The target was an ArsR/SmtB family metalloregulatory transcription factor.

Target sequence: MKNIYLFKALGEETKYKILKCLLSGELCACKIPEKIGKTQSNTSMHLAKLLKWGLIKSRRNGRMILYSIKDRRIEKIFKLIEG

Starting nanobody, numbered sequentially along its chain: EVQLVESGGGLVQAGDSLRLSCTASGRTIRSSIVAWFRQAPGKEREFVSVILAIYDATDYADSVRGRFSISADSAKNTVYLQMNSLKPEDTAVYYCAVASLRYIREVRDPNIYAHWGQGTQVTVSS

Predicted complex (target, then binder):
């Protein structure tokens, strides 16, 4: 995994919000845009980058795609920066 | 208290390499944000590179990406900046700085860094 993506993801607003909402567990692609206050197309673009970077993972459940955090460092970092 | 000591600067020719070192005391650099900034005469201090060694995370300014490499030796409490293919525009005083991990979203902002070294001069002649 490329370590340069961690700073990029945490420093970009939409990617940060996606990672934050996934801290509580797996979420459907359909629910993430509402939770972060962004459009579906904008959210999907950032999800694709986070998936490609190996920071999140996906699985299919019927017609739904579910996303979750893959890189555990993200959970540790959020505990430090958000308390 | 917390002290940062840079070394490795000097006068070199374009195309040469240099390796800067930043050794910290009074604070463990492994779990700190450690960055290099540089300041050319008449210009504002600009971000060069950053490392968070505990997570093996790095980033670079676009102007140095592919030429400079940042690394850490946690046992020596030291961060290195390997500078290859140096250009005259790389001429500057180079500073290392350390910040709390809580500022990981703002690593390029010099204002988040609580402790700074005295700087080491790098001069690249054509």
């Amino acid at each position: 995994m490329k370590n340069i993506y961690l700073f990029k993801a945490l420093g970009e607003e939409t990617k940060y919000k996606i990672l934050k909402c996934l801290l509580s567990g797996e979420l459907c692609a359909c629910k993430i845009p509402e939770k972060i206050g962004k459009t579906q197309s904008n959210t999907s673009m950032h999800l694709a980058k986070l998936l490609k970077w190996g920071l999140i993972k996906s699985r299919r459940n019927g017609r739904m795609i579910l996303y979750s955090i893959k890189d555990r460092r993200i959970e540790k970092i959020f505990k430090l920066i958000e308390g | 208290e917390v002290q940062l000591v840079e070394s490795g600067g000097g006068l070199v020719q374009a195309g040469d390499s240099l390796r800067l070192s930043c050794t910290a005391s009074g604070r463990t650099i492994r779990s700190s944000i450690v960055a290099w900034f540089r300041q050319a005469p008449g210009k504002e201090r600009e971000f060069v590179s950053v490392i968070l060694a505990i997570y093996d995370a790095t980033d670079y300014a676009d102007s140095v990406r592919g030429r400079f490499s940042i690394s850490a030796d946690s046992a020596k409490n030291t961060v290195y900046l390997q500078m290859n293919s140096l250009k005259p525009e790389d001429t500057a005083v180079y500073y290392c700085a350390v910040a709390s991990l809580r500022y990981i979203r703002e690593v390029r902002d010099p204002n988040i860094y609580a402790h700074w070294g005295q700087g080491t001069q790098v001069t690249v002649s054509s």

All structures and binding outcomes here were computed, with no affinity measurements behind them.

In round 1, the binder mutations Y55G+T58L were predicted to destabilize the complex severely. Both lay in CDR2, where Y55 had packed against target R73, K76 and I77 and hydrogen-bonded to R73 through its backbone, while T58 had only grazed the target. The variant could not be placed reliably. Losing the aromatic ring was a plausible cause, although the two mutations were not separated. The starting design remained the running best.

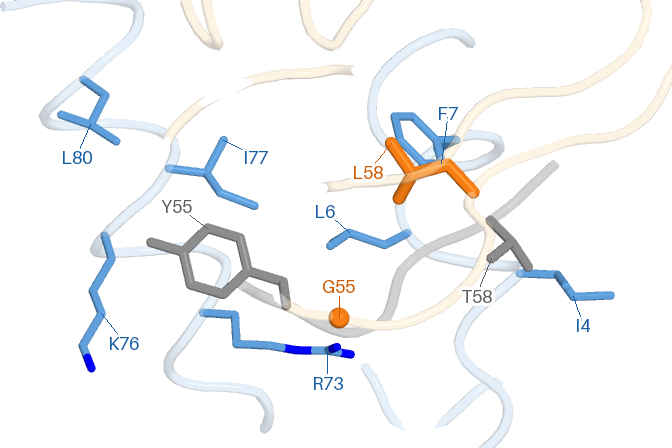
Y55G+T58L on the earlier pose near target F7, R73, K76 and I77, with old side chains gray, new ones orange and target residues blue. Here and below, any dashes link polar atoms that lie close in one sampled model; the text counts only contacts that most of the models share.

Round 2 tried A57S+R102N+R105N, which the calculation strongly disfavored. Binder A57 in CDR2 had rested on target L6 and F7. In CDR3, R102 had been marginal, but R105 had lain against target L10 and Y16 and hydrogen-bonded to the L10 backbone. No dependable binding mode emerged with the three small polar replacements, and none could be blamed individually.

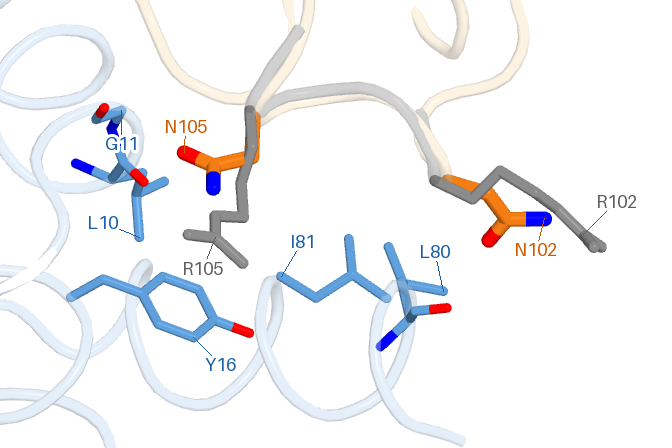
R102N+R105N overlaid on the earlier pose beside target L10, Y16, L80 and I81.

A57I+T58M+V107Y, in round 3, was predicted to stabilize the complex and became the running best. In CDR2, I57 kept alanine's contacts with target L6 and F7, while M58 packed against target N3 and I4 and formed a hydrogen bond between its backbone and that of N3. In CDR3, Y107 retained target F7 and added G11. Elsewhere, binder I33 reached target F7, and binder L52 took over from I104 in touching target I77. Larger side chains probably covered this mostly nonpolar helical surface more fully, but the credit belonged to the set.

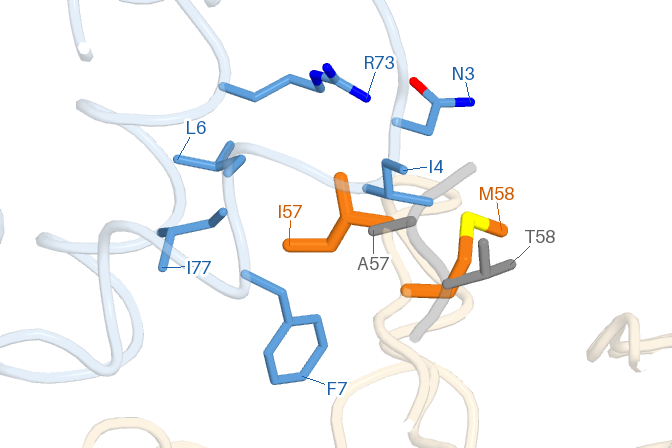
A57I+T58M with target N3, I4, L6 and F7.

The calculation disfavored Y107A in round 4. Alanine still touched target F7 but no longer reached G11. Binder D56 also exchanged its hydrogen bonds to target N3 for contacts with M1 and K2, and binder L52 lost target I77. This single mutation suggested that the tyrosine's reach was useful, and showed how trimming one loop can alter the modelled contacts of another.

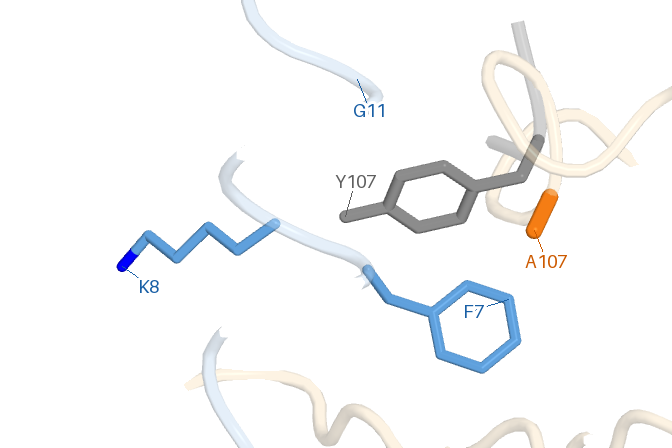
Y107A beside target F7, K8 and G11.

Round 5 introduced R102L in CDR3, and a large destabilization was predicted. The arginine had merely brushed target I81, yet with leucine the binder had no trustworthy placement. The contacts did not explain this result. An effect on loop shape was possible, and the round was a warning that a residue with little target contact is not necessarily free to change.

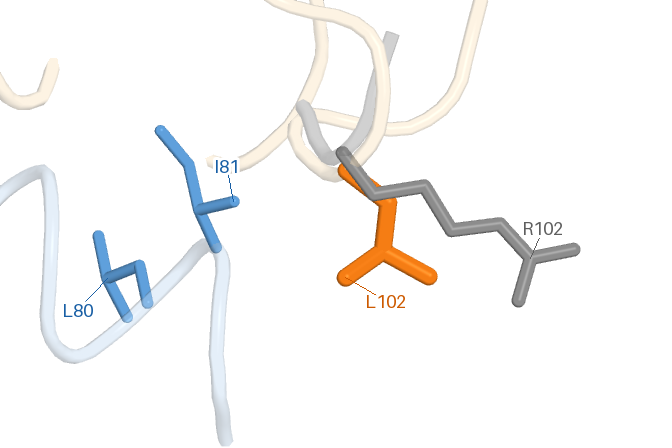
R102L superimposed on the earlier pose near target L80 and I81.

In round 6, D56Y was heavily disfavored. This CDR2 position kept its backbone hydrogen bond to target N3 but lost the one made by the aspartate side chain, and binder M58 came away from target I4. A compact carboxylate is a good acceptor for an asparagine amide, and the much longer tyrosine probably could not reproduce that geometry.

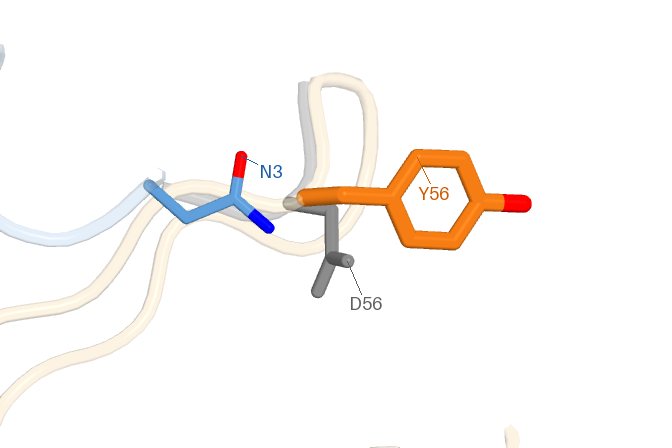
D56Y next to target N3.

The CDR1 mutation I33V left predicted stability essentially unchanged in round 7. Isoleucine had packed against target F7, whereas valine, one carbon smaller, made no persistent contact with the target. That particular contact therefore appeared dispensable. With no gain from the change, the running best kept I33.

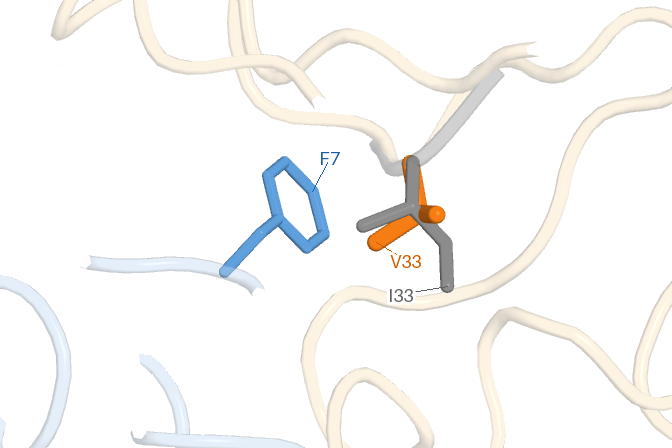
I33V alongside target F7.

Round 8 combined I33V+D59N+L101K and was predicted to destabilize the complex greatly. In the running best, D59 in CDR2 lay against target F7 and formed a salt bridge with K8, while L101 in CDR3 met target L80. The variant yielded no credible pose. Since I33V alone had been neutral, suspicion fell on removing the negative charge at 59, placing a positive one against a leucine, or both.

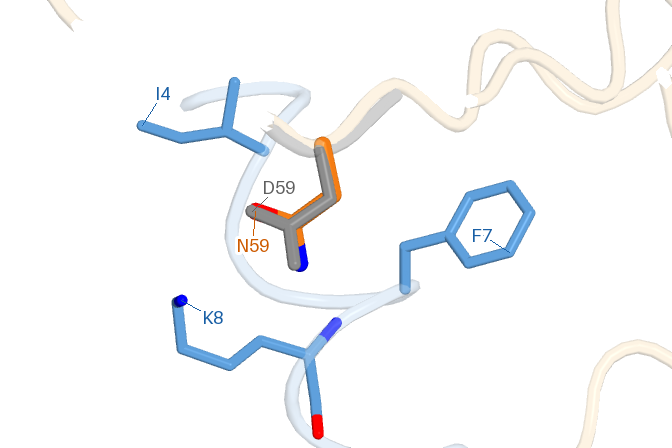
D59N mapped onto the earlier pose with target I4, F7 and K8.

I33K+D59G+L101I revisited those positions in round 9, and the calculation again disfavored the variant by a wide margin. Its placement was too uncertain to assign contacts. Glycine could not maintain the salt bridge to target K8, and lysine brought a charge to a position that had touched target F7. Rounds 8 and 9 both removed binder D59, which hinted at its value without isolating it.

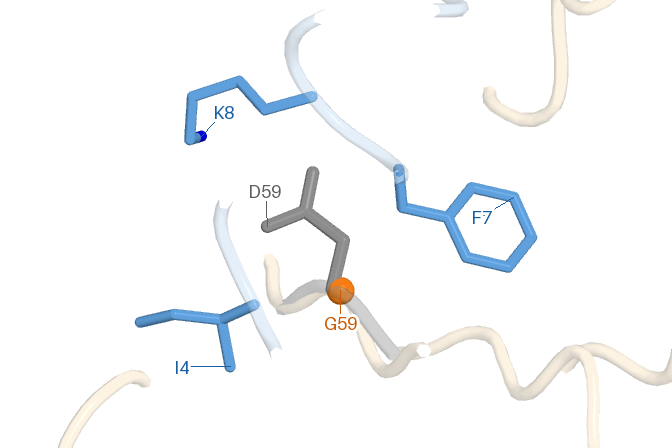
D59G on the earlier pose, near target I4, F7 and K8.

Round 10 made the mutation Y55F, which was favored by the calculation and carried forward into the running best. The phenylalanine preserved the backbone hydrogen bond to target R73 and the packing against R73, K76 and I77, and it also reached L80. Binder L52 lost its packing with target I77, and a close approach between two positive residues, binder framework R65 and target K8, disappeared. The ring apparently needed no hydroxyl here, perhaps because its neighbors offered mainly hydrocarbon, including the long stems of arginine and lysine.

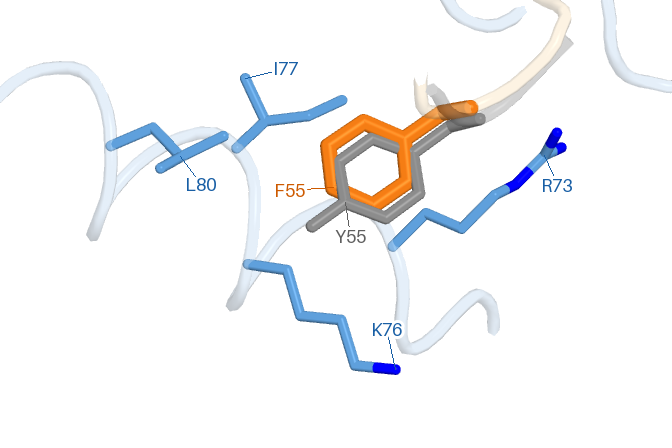
Y55F among target R73, K76, I77 and L80.

A severe destabilization was predicted for L52S+I54V in round 11. These CDR2 residues had made only glancing contacts, L52 with target F7 and I77, and I54 with target L80, but the variant found no reliable binding mode. Direct contacts offered little explanation. One or both side chains may have supported the loop that presented binder F55 and D56.

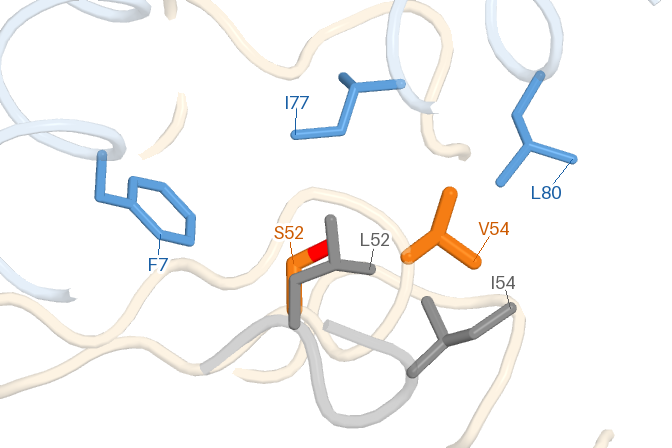
L52S+I54V overlaid on the earlier pose with target F7, I77 and L80.

Round 12 tested L52K alone, and it too was strongly disfavored. No convincing pose remained, despite the leucine's faint contact with the target. Lysine is long, so this was not simply a matter of shrinking the side chain. More likely, the nonpolar surroundings near target F7 and I77 suited leucine's shape and tolerated a charge poorly.

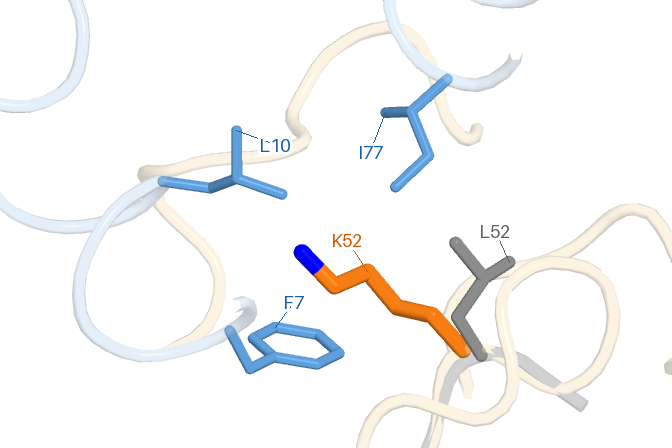
L52K placed on the earlier pose beside target F7, L10 and I77.

With V50K, round 13 brought a large predicted loss of stability. Valine at the start of CDR2 had packed directly against target F7, and the lysine variant could not be positioned with confidence. Burying a charged group without a partner means stripping away its water at considerable cost, a likely problem at this site.

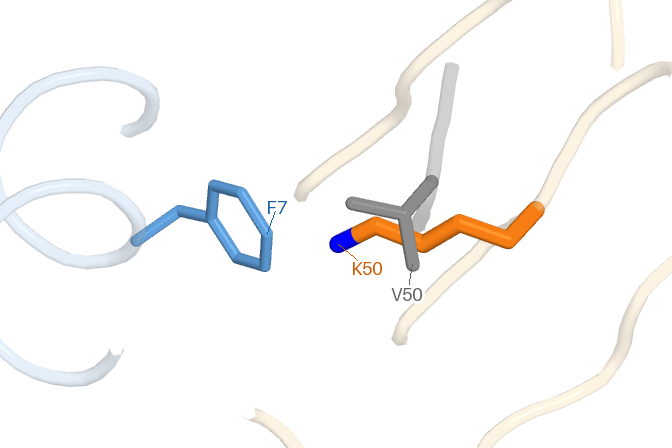
V50K with target F7.

In round 14, the calculation sharply disfavored L52F+D59L. Binder F52 packed against target F7, and L59 met N3 and F7, but the salt bridge to target K8 was gone and the pose shifted. CDR3 gained some contacts, while binder V50 lost target F7 and binder F55 lost both its packing and its hydrogen bond with target R73. Extra bulk at 52 or the missing charge at 59 may have displaced the binder, and the new hydrophobic contacts evidently did not compensate.

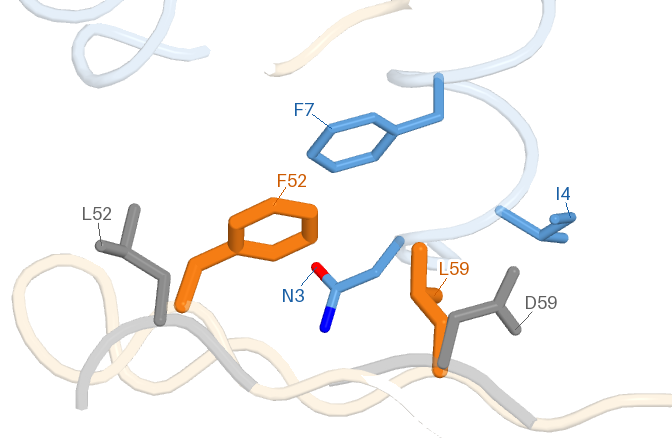
L52F+D59L near target N3, I4 and F7, with the old binder laid onto the new pose.

The CDR3 pair L101V+R105M was predicted to stabilize the complex in round 15 and joined the running best. V101 touched target I81 as well as L80. Binder R105 had by then retained steady contact only with target Y16, whereas M105 packed against G11, E13 and Y16. Binder S31 replaced F55 as a partner of target L80, and binder R65 again approached target K8. A compact valine and a flexible, uncharged methionine may have fitted these helices more closely, although their contributions were not separated.

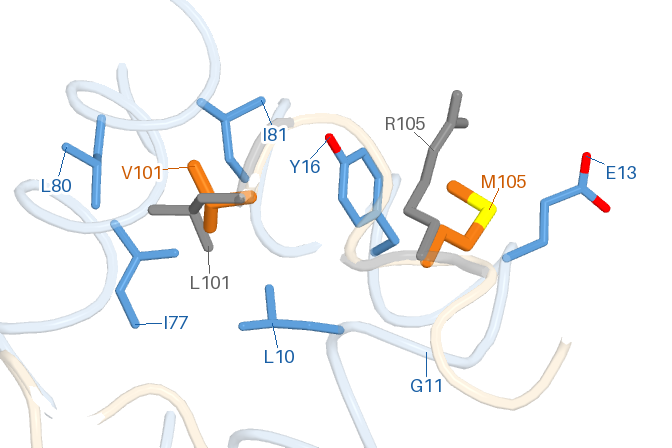
L101V+R105M with target G11, E13, Y16, L80 and I81.

Round 16 applied S31A+I57D, which was strongly disfavored. In CDR1, alanine kept serine's contact with target L80. Binder I57 had packed against target N3, L6 and F7; in the variant's different pose, D57 lost L6, touched M1, K2 and F7, and hydrogen-bonded to K2 and N3. Putting a carboxylate at a hydrophobic contact seemed the likelier cause, though it was not tested alone. New hydrogen bonds were no guarantee of better predicted binding.

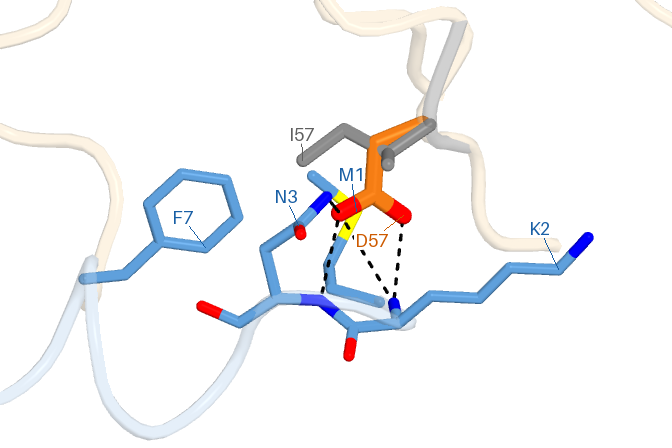
I57D near target M1, K2, N3 and F7, with the old binder superimposed on the new pose.

The calculation was about neutral toward I51T in round 17. Both isoleucine and threonine at this CDR2 position only skimmed target F7, so a polar side chain with similar branching apparently disturbed little. The running best retained I51.

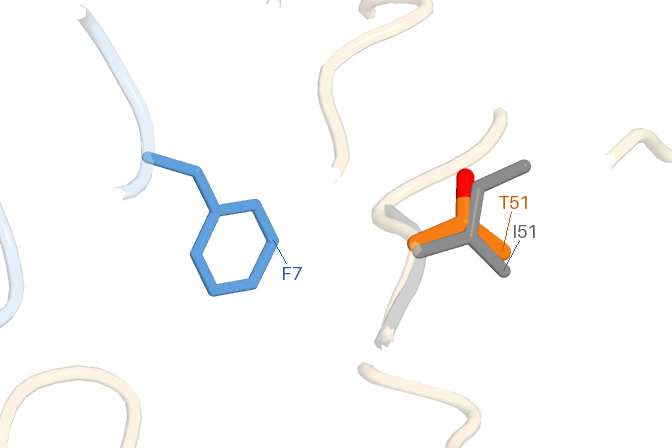
I51T in the vicinity of target F7.

The overall best was the design from round 15, carrying Y55F+A57I+T58M+L101V+R105M+V107Y. It was strongly favored over the starting nanobody, and its interface was modelled with confidence.

Final sequence: EVQLVESGGGLVQAGDSLRLSCTASGRTIRSSIVAWFRQAPGKEREFVSVILAIFDIMDYADSVRGRFSISADSAKNTVYLQMNSLKPEDTAVYYCAVASVRYIMEYRDPNIYAHWGQGTQVTVSS

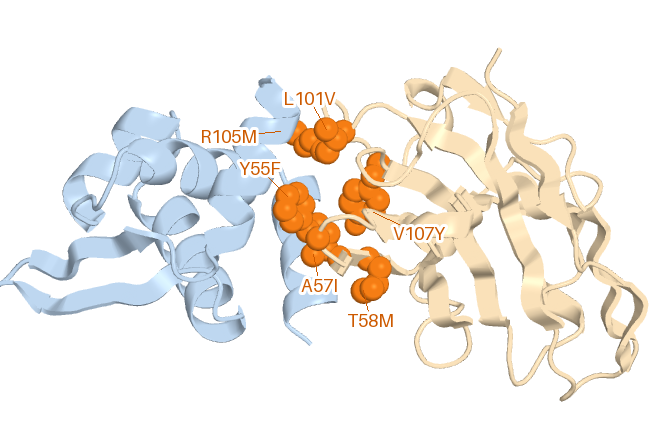
The whole final complex, with the target pale blue, the binder pale orange and the side chains that differ from the start as orange spheres.

Taken together, the predictions favored a binder that surrounded target F7 with nonpolar and aromatic side chains: V50, I57, I104 and Y107, the last preferred over alanine. Around that center, they favored binder F55 against target R73, K76 and I77. The preferred combinations also placed M58 against target N3 and I4, a small hydrophobic V101 against target L80 and I81, and M105 along target G11, E13 and Y16. Two binder aspartates supplied polar contacts, D56 hydrogen-bonding to target N3 and D59 pairing with target K8, although the evidence for D59 came only from combined mutations.

The changes to avoid, according to the predictions, were lysine at binder positions 50 or 52, tyrosine at 56 and leucine at 102, along with combinations that removed the ring at 55, put a charge at 57 or took it from 59. They also favored keeping binder L52 and R102, since every variant that replaced either was strongly disfavored, however lightly those residues touched the target.